# A helical minibinder against an AsnC family transcriptional regulator

A phenylalanine was the lone aromatic residue of the binding site on this target, an AsnC family transcriptional regulator from the Bacteroidota/Chlorobiota group. It sat in a helix, next to a largely polar strand that led into a loop. The binder was a 63-residue design that laid two helices across this surface.

Target sequence: MSHLLDDTDLAILNHLQDNGRAQRNTIAELVNLSVPSVSERMKKLEERGLIEGYNAILNSKKFHFDITAFIFVQVDGSENYRDFVDKAIVEPEVLECHSITGDGSHFLKVRTKNTGSFESLLSRIQAWEGVSKTRSNLVLSSFKETRKLPVEHAVELIKS

Starting binder: MNFEMLLNMAEDLEDISENLSEQAEEMAEKGAPEGDVEYFREHFDYYGYMSEQYVKAAEKALQ

This is the structural model for those sequences.
């Protein structure tokens, strides 16, 4: 990485990863800078693409999304990969779509309301062009889900 | 749905049912609360039943 971060940038990033709605005056106190200085640093982090965005995290149980599953999908023929990904992208119950190595082609994380809606989703995926097989694993318990990254290595000892 | 799609649905649902049954057996062996074990048993029964429906539909599609 040709662009280095300093300790102030890391403190800002780590605080925002824990509280995306943090007020700029709170961040300014944390890092001993003025609010305009914090605002400029945050703008640069966003412009460099180090901060991709800010999103609310919803409680899936309170919204009655009771089924979480991972679906291994075999799509036959690389000519079908683009259409498969396009369909997965617009399918609201598909939360993640990955191209993977090994004997399969794609891997999905899905979240649906109940067993009936999961079956319905699985039936739709099976009908997509090129899909020859699915293998699904239901999540029984979730102990950790985070988007937080441990970024301390990015400073690389910027000291004097 | 054609025969292969119906059979693939049945196979995926049956695998889910078997995995839930194995988890329920492990939980019971380790003394988990009966309510927790029954939750898993009810869910594997559902997926097993639906797998059978897809098998029947696949047999019908061959005719």

Every structure and binding outcome here was predicted by computer, and none was measured in an experiment. Each candidate was made from the best design so far, called the parent, and compared with it. Residues numbered up to 63 below are the binder's, and those with higher numbers are the target's.

## Helix 1 and the rim of the site

M5H/I16E, both in binder helix 1, came out behind the starting design in the prediction. In the parent, Met5 rested against target Ala127, while Ile16 sat among target Phe118, Ser136 and Leu138, where the helix met the strand. The candidate could not be placed reliably, so its new contacts were unknown. A carboxylate is costly to bury beside phenylalanine and leucine, which made Glu16 a plausible cause, although His5 may have contributed.

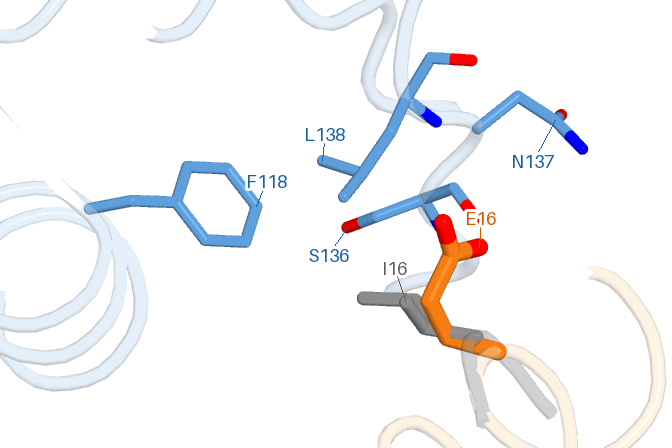
I16E laid onto the parent's pose near target Phe118, Ser136, Asn137 and Leu138, with the old side chain gray, the new one orange and the target's residues blue. Dashes in these pictures mark polar contacts in a single prediction; the discussion ignores those that don't recur across predictions.

With M9E, computed binding went down. Binder Met9, in helix 1, had lain along the target helix against Leu122, Ser123 and Gln126, and the glutamate version had no dependable bound structure. The likely problem was that a flexible, nonpolar chain able to cover Leu122 had given way to a charged one that prefers water.

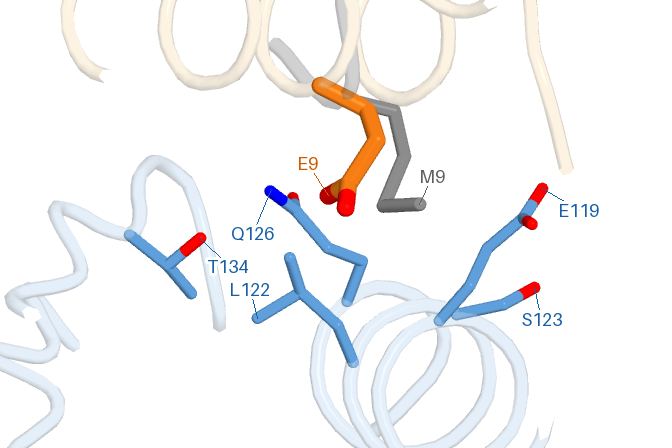
M9E laid onto the parent's pose, with target Glu119, Leu122, Ser123, Gln126 and Thr134.

The pair N8D/Y46I was predicted to weaken binding. Asn8 in binder helix 1 had hydrogen bonded to the backbone of target Ser132 and leaned on Lys133, while Tyr46 in helix 2 had rested on target Thr115. The candidate's placement was too uncertain to show what replaced these contacts. One edit removed a hydrogen bond donor and the other an aromatic ring, and this comparison alone could not separate them.

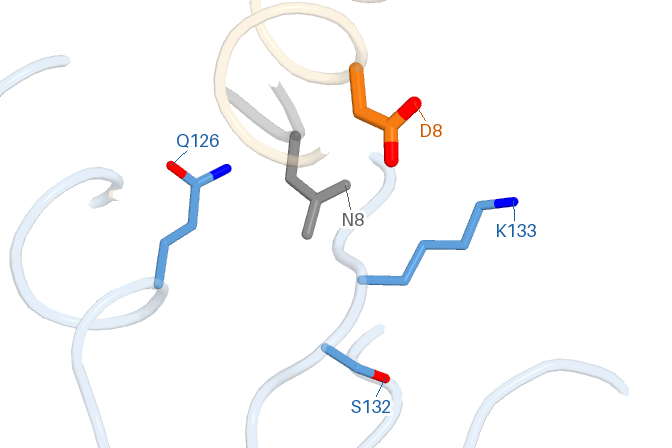
N8D beside target Gln126, Ser132 and Lys133.

Y46I on its own came out ahead in the prediction and was carried forward. Ile46 only grazed target Thr115, but binder Met50 now settled against that threonine, so removing the ring may have let helix 2 fit differently there. The result also pointed to N8D as the liability in the previous pair. Asparagine can donate a hydrogen bond to a backbone carbonyl and a charged aspartate cannot, which may have mattered at target Ser132.

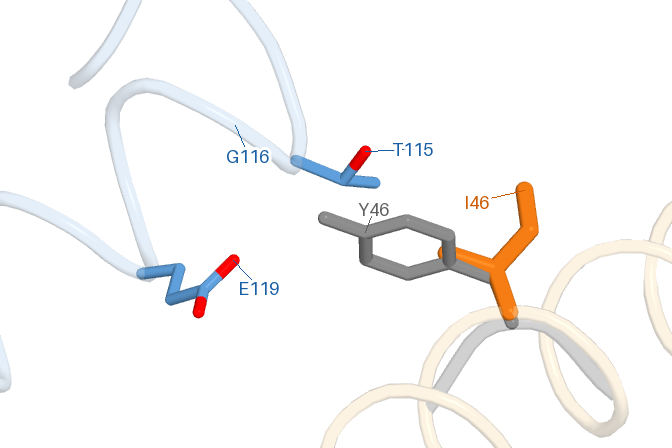
Y46I beside target Thr115, Gly116 and Glu119.

## Along the target strand

Computed binding went up with D15W/F40L, and both edits joined the parent. In binder helix 1, Asp15 had hardly reached target Ser136, whereas Trp15 lay against Arg135 and Ser136 and hydrogen bonded to the Ser136 backbone. In helix 2, Leu40 kept the contact that phenylalanine had made with target Leu140. Binder Asn8 also gained a backbone hydrogen bond to target Gln126. An indole suits an exposed strand, offering a broad face to an arginine and an NH to the backbone. The contacts therefore suggested a role for Trp15, but neither edit was tested alone.

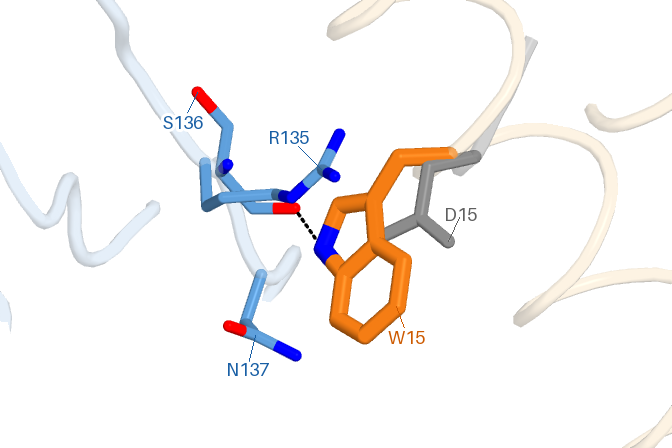
D15W with target Arg135, Ser136 and Asn137.

M9A/D12L came out far behind in the prediction. Binder Asp12 had occupied the middle of the interface, touching target Leu122 and the strand from Thr134 to Ser136. It had hydrogen bonded to the side chains of Thr134 and Ser136 and to the Ser136 backbone. No trustworthy complex emerged for the candidate, but leucine could have made none of those bonds, and alanine was probably too short to cover the target helix as Met9 had. Either loss could have mattered.

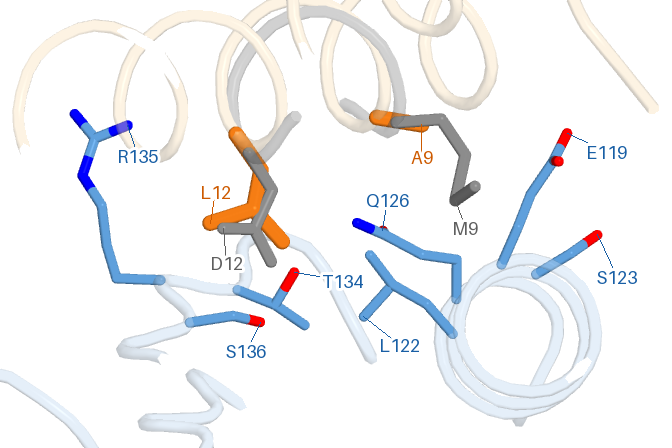
M9A/D12L laid onto the parent's pose, among target residues including Leu122, Gln126, Thr134 and Ser136.

For I16S/N19Y, computed binding went down sharply. Binder Asn19 had made only glancing contact with target Asn137, while Ile16, a turn earlier in helix 1, had filled the space by target Phe118 and Leu138. Neither new side chain could be located with confidence. A small, polar serine may have left that hydrophobic patch poorly covered, though the added bulk of tyrosine could not be ruled out as a cause.

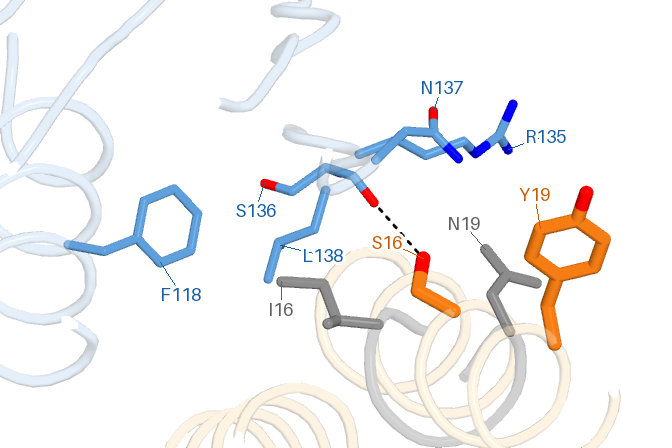
I16S/N19Y with target Phe118 and the strand from Arg135 to Leu138.

E11Y/I16L was predicted to weaken binding greatly. Binder Tyr11 only brushed target Arg135, as the glutamate had. Leu16 kept contact with target Ser136 and Leu138 and added Asn137, but no longer met Phe118. Elsewhere in the binder, Trp15 lost its hydrogen bond to the Ser136 backbone, and Tyr47 lost touch with Leu138 as His43 came against it. Leucine is about as hydrophobic as isoleucine but branches one carbon farther out, so the changes suggested that shape mattered at position 16. The accompanying E11Y left that reading unproven.

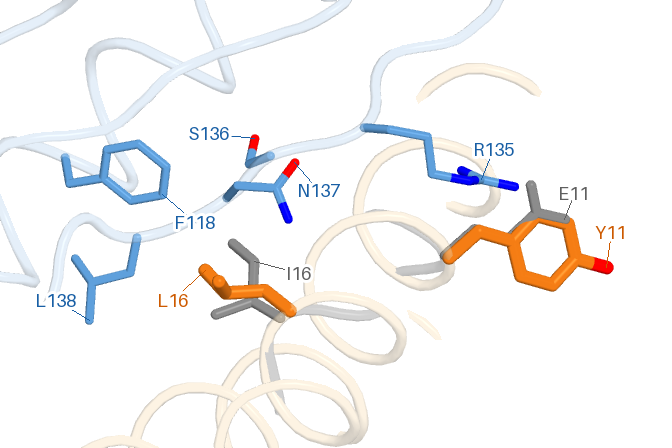
E11Y/I16L with target Phe118, Arg135, Ser136, Asn137 and Leu138.

## The target helix and the loop beyond the strand

The single edit Y54F sent computed binding down steeply. Tyr54, in binder helix 2, had lain against target Glu119 and hydrogen bonded to it. With phenylalanine there, the binder had no well-defined position on the target. Since only a hydroxyl had been removed, the simplest inference was that Glu119 needed a hydrogen bond donor and that a bare ring was a poor partner for its charge.

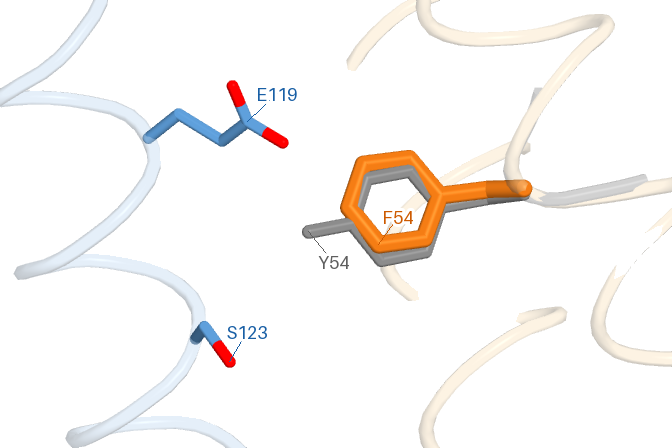
Y54F laid onto the parent's pose, beside target Glu119 and Ser123.

The candidate carrying M5R/I16Q came out far behind its parent in the prediction. Both edits put polar groups where the binder had made nonpolar contacts, Met5 with target Ala127 and Ile16 with target Phe118 and Leu138. The modelled complex was too unsure for new contacts to be read. Glutamine is uncharged, but its amide still needs hydrogen bond partners, so the result fitted a nonpolar preference at position 16 without separating it from the effect of Arg5.

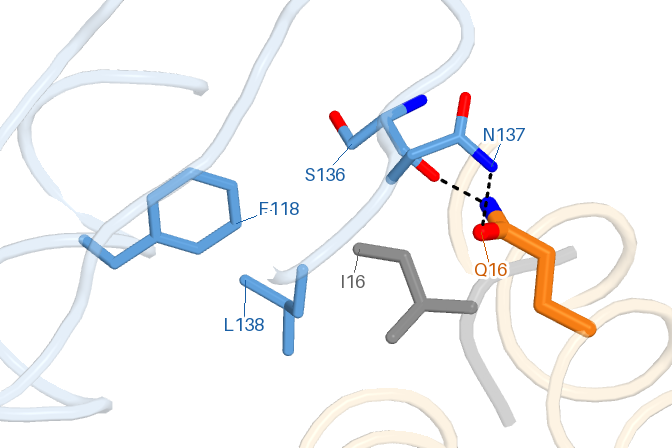
I16Q with target Phe118, Ser136, Asn137 and Leu138.

Q23V/F44S was predicted to strengthen binding, and this candidate became the parent. Val23 in binder helix 1 sat against Leu140 of the target loop, as glutamine had. Position 44 in helix 2 made no lasting contact with the target as either phenylalanine or serine. Valine is a natural neighbour for a leucine, but the unchanged contacts did not explain the gain or show which edit produced it.

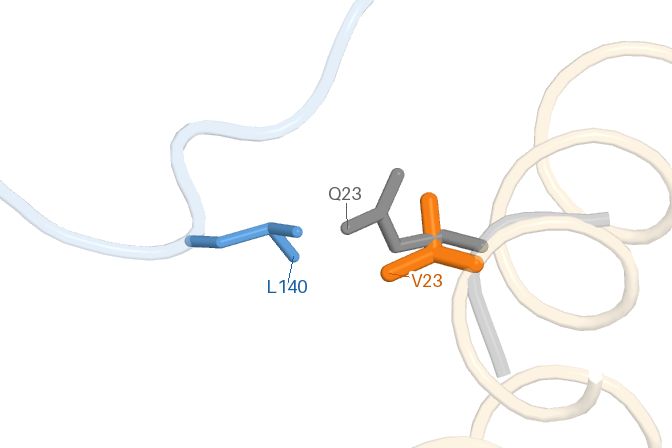
Q23V beside target Leu140.

## Across the helix and strand face

With D12T/Y47L, computed binding went down by a large margin. In the parent, Asp12 held the target strand through Thr134 and Ser136, and Tyr47 in helix 2 spanned target Thr115, Phe118 and Leu138. The candidate yielded no reliable arrangement. Threonine's hydroxyl was probably a poor substitute for a carboxylate, and leucine may have lacked the reach of the ring, but their separate costs were unknown.

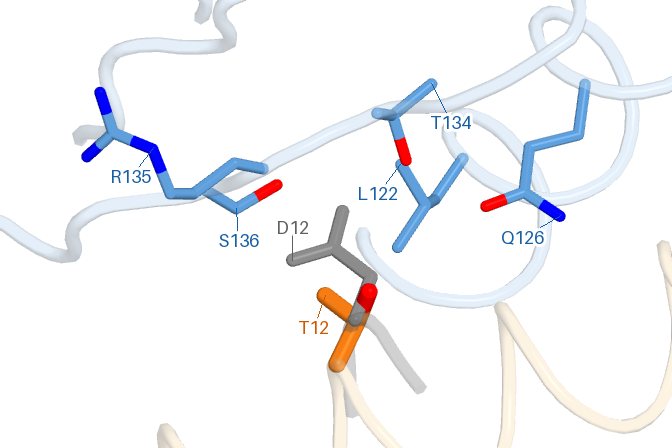
D12T, from D12T/Y47L, with target Leu122, Gln126, Thr134, Arg135 and Ser136.

D12T/Y54W came out far behind in the prediction. Binder Thr12 gave up the aspartate's contacts with the target strand and Leu122, instead touching and hydrogen bonding to Gln126. Trp54 still hydrogen bonded to target Glu119, but its ring lay against Ser123. The binder also lost the Met1 contact with Ser123, the Asn8 backbone bond to Gln126 and the Trp15 bond to the Ser136 backbone. Keeping a donor for Glu119 was thus not enough. A loosened hold on the strand was a likely cause, although the larger ring may also have shifted the binder.

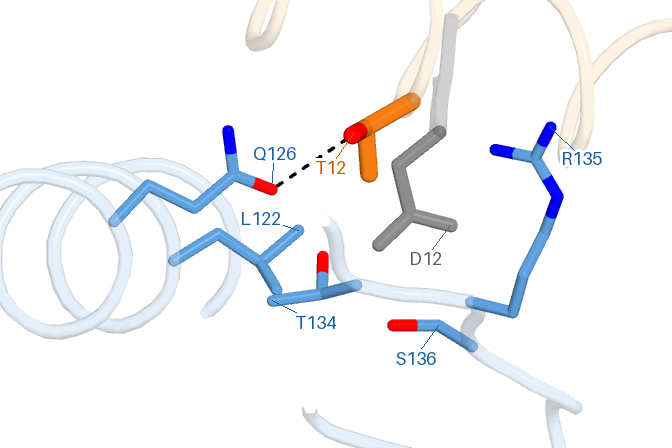
D12T, from D12T/Y54W, with target Leu122, Gln126, Thr134, Arg135 and Ser136.

Y47R was predicted to weaken binding. Binder Arg47 stayed against target Thr115 and added a hydrogen bond to it, but lost the tyrosine's contacts with Phe118 and Leu138. The backbone bond from binder Asn8 to target Gln126 also disappeared. The new polar bond apparently did not repay the loss of an aromatic ring over the hydrophobic patch.

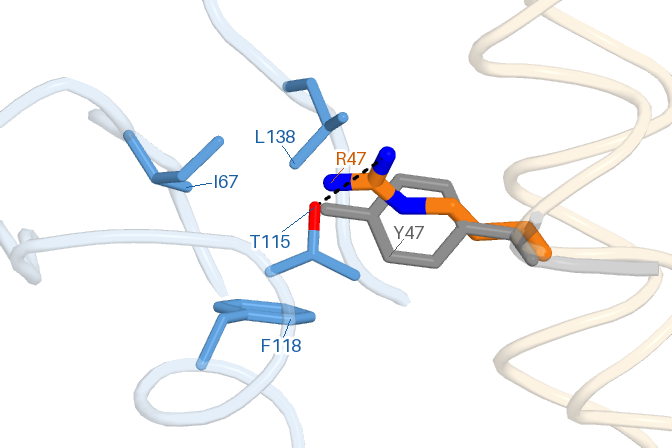
Y47R with target Ile67, Thr115, Phe118 and Leu138.

After M9H, computed binding went down. Binder His9 kept the methionine's contacts with target Leu122, Ser123 and Gln126, and also touched and hydrogen bonded to Glu119, while binder Met1 lost its contact with Ser123. A longer list of partners did not mean a better fit. As with glutamate at this position, a polar side chain probably covered Leu122 less well than the pliable methionine.

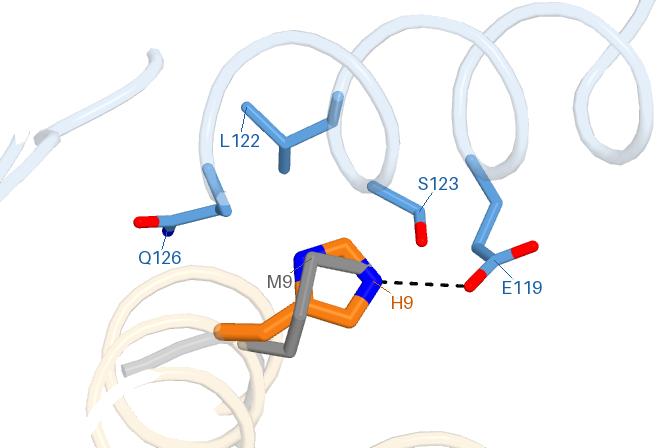
M9H with target Glu119, Leu122, Ser123 and Gln126.

L40F/Y54L, both in binder helix 2, was predicted to weaken binding severely. Leu40 only skimmed target Leu140 in this parent, and the edit restored the starting phenylalanine. Tyr54 had bonded to target Glu119, which leucine's side chain cannot do. The candidate's position on the target was unresolved, but the earlier Y54F result made the loss of the tyrosine the likelier cause.

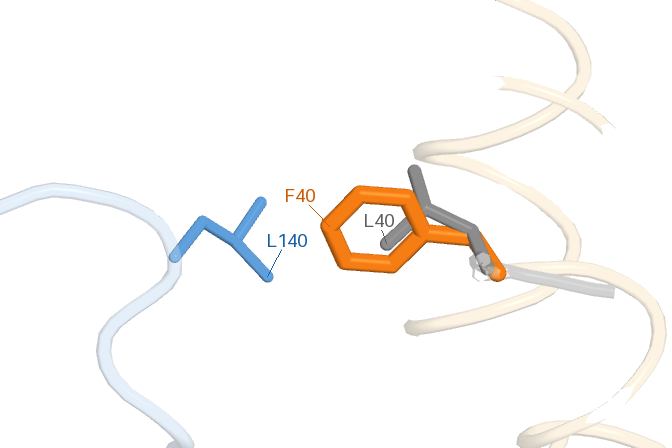
L40F laid onto the parent's pose, beside target Leu140.

## The whole interface

The best design of the series was the Q23V/F44S candidate, which carried D15W/Q23V/F40L/F44S/Y46I relative to the start. It came out far ahead of the starting design in the prediction, and its interface was modelled with confidence.

Final binder: MNFEMLLNMAEDLEWISENLSEVAEEMAEKGAPEGDVEYLREHSDIYGYMSEQYVKAAEKALQ

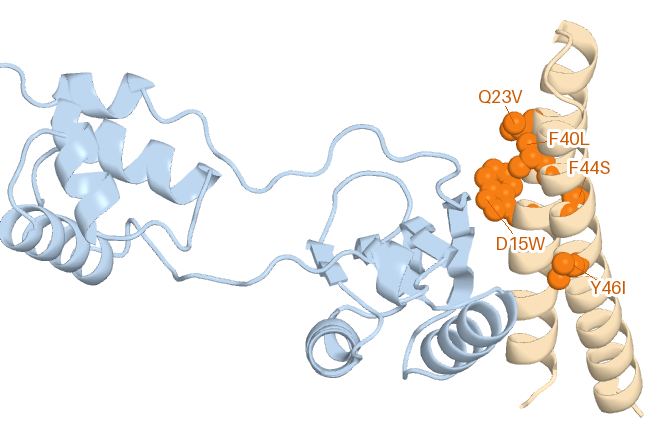
The final complex, with the target pale blue, the binder pale orange and the side chains that differ from the start as orange spheres.

The predictions favored a binder that combined specific hydrogen bonds with well-fitted nonpolar cover. On the polar side, that meant Asp12 for target Thr134 and Ser136, the Tyr54 hydroxyl for target Glu119, and a neutral Asn8 for the backbone of target Ser132. The cover came from a flexible Met9 on target Leu122, and from a branched Ile16 and an aromatic Tyr47 on target Phe118 and Leu138. The evidence was most direct for binder positions 8, 9, 47 and 54, since positions 12 and 16 were only ever edited alongside others.

Around this core, the predictions favored isoleucine over tyrosine at binder position 46, with Met50 meeting target Thr115. They also favored the pairs that put Trp15 along the target strand and Val23 against target Leu140. They disfavored candidates with polar or charged side chains at binder positions 9 and 16, or with nonpolar cover traded for an extra hydrogen bond. Even conservative edits were predicted to be costly when they took a donor away from target Glu119 or Ser132.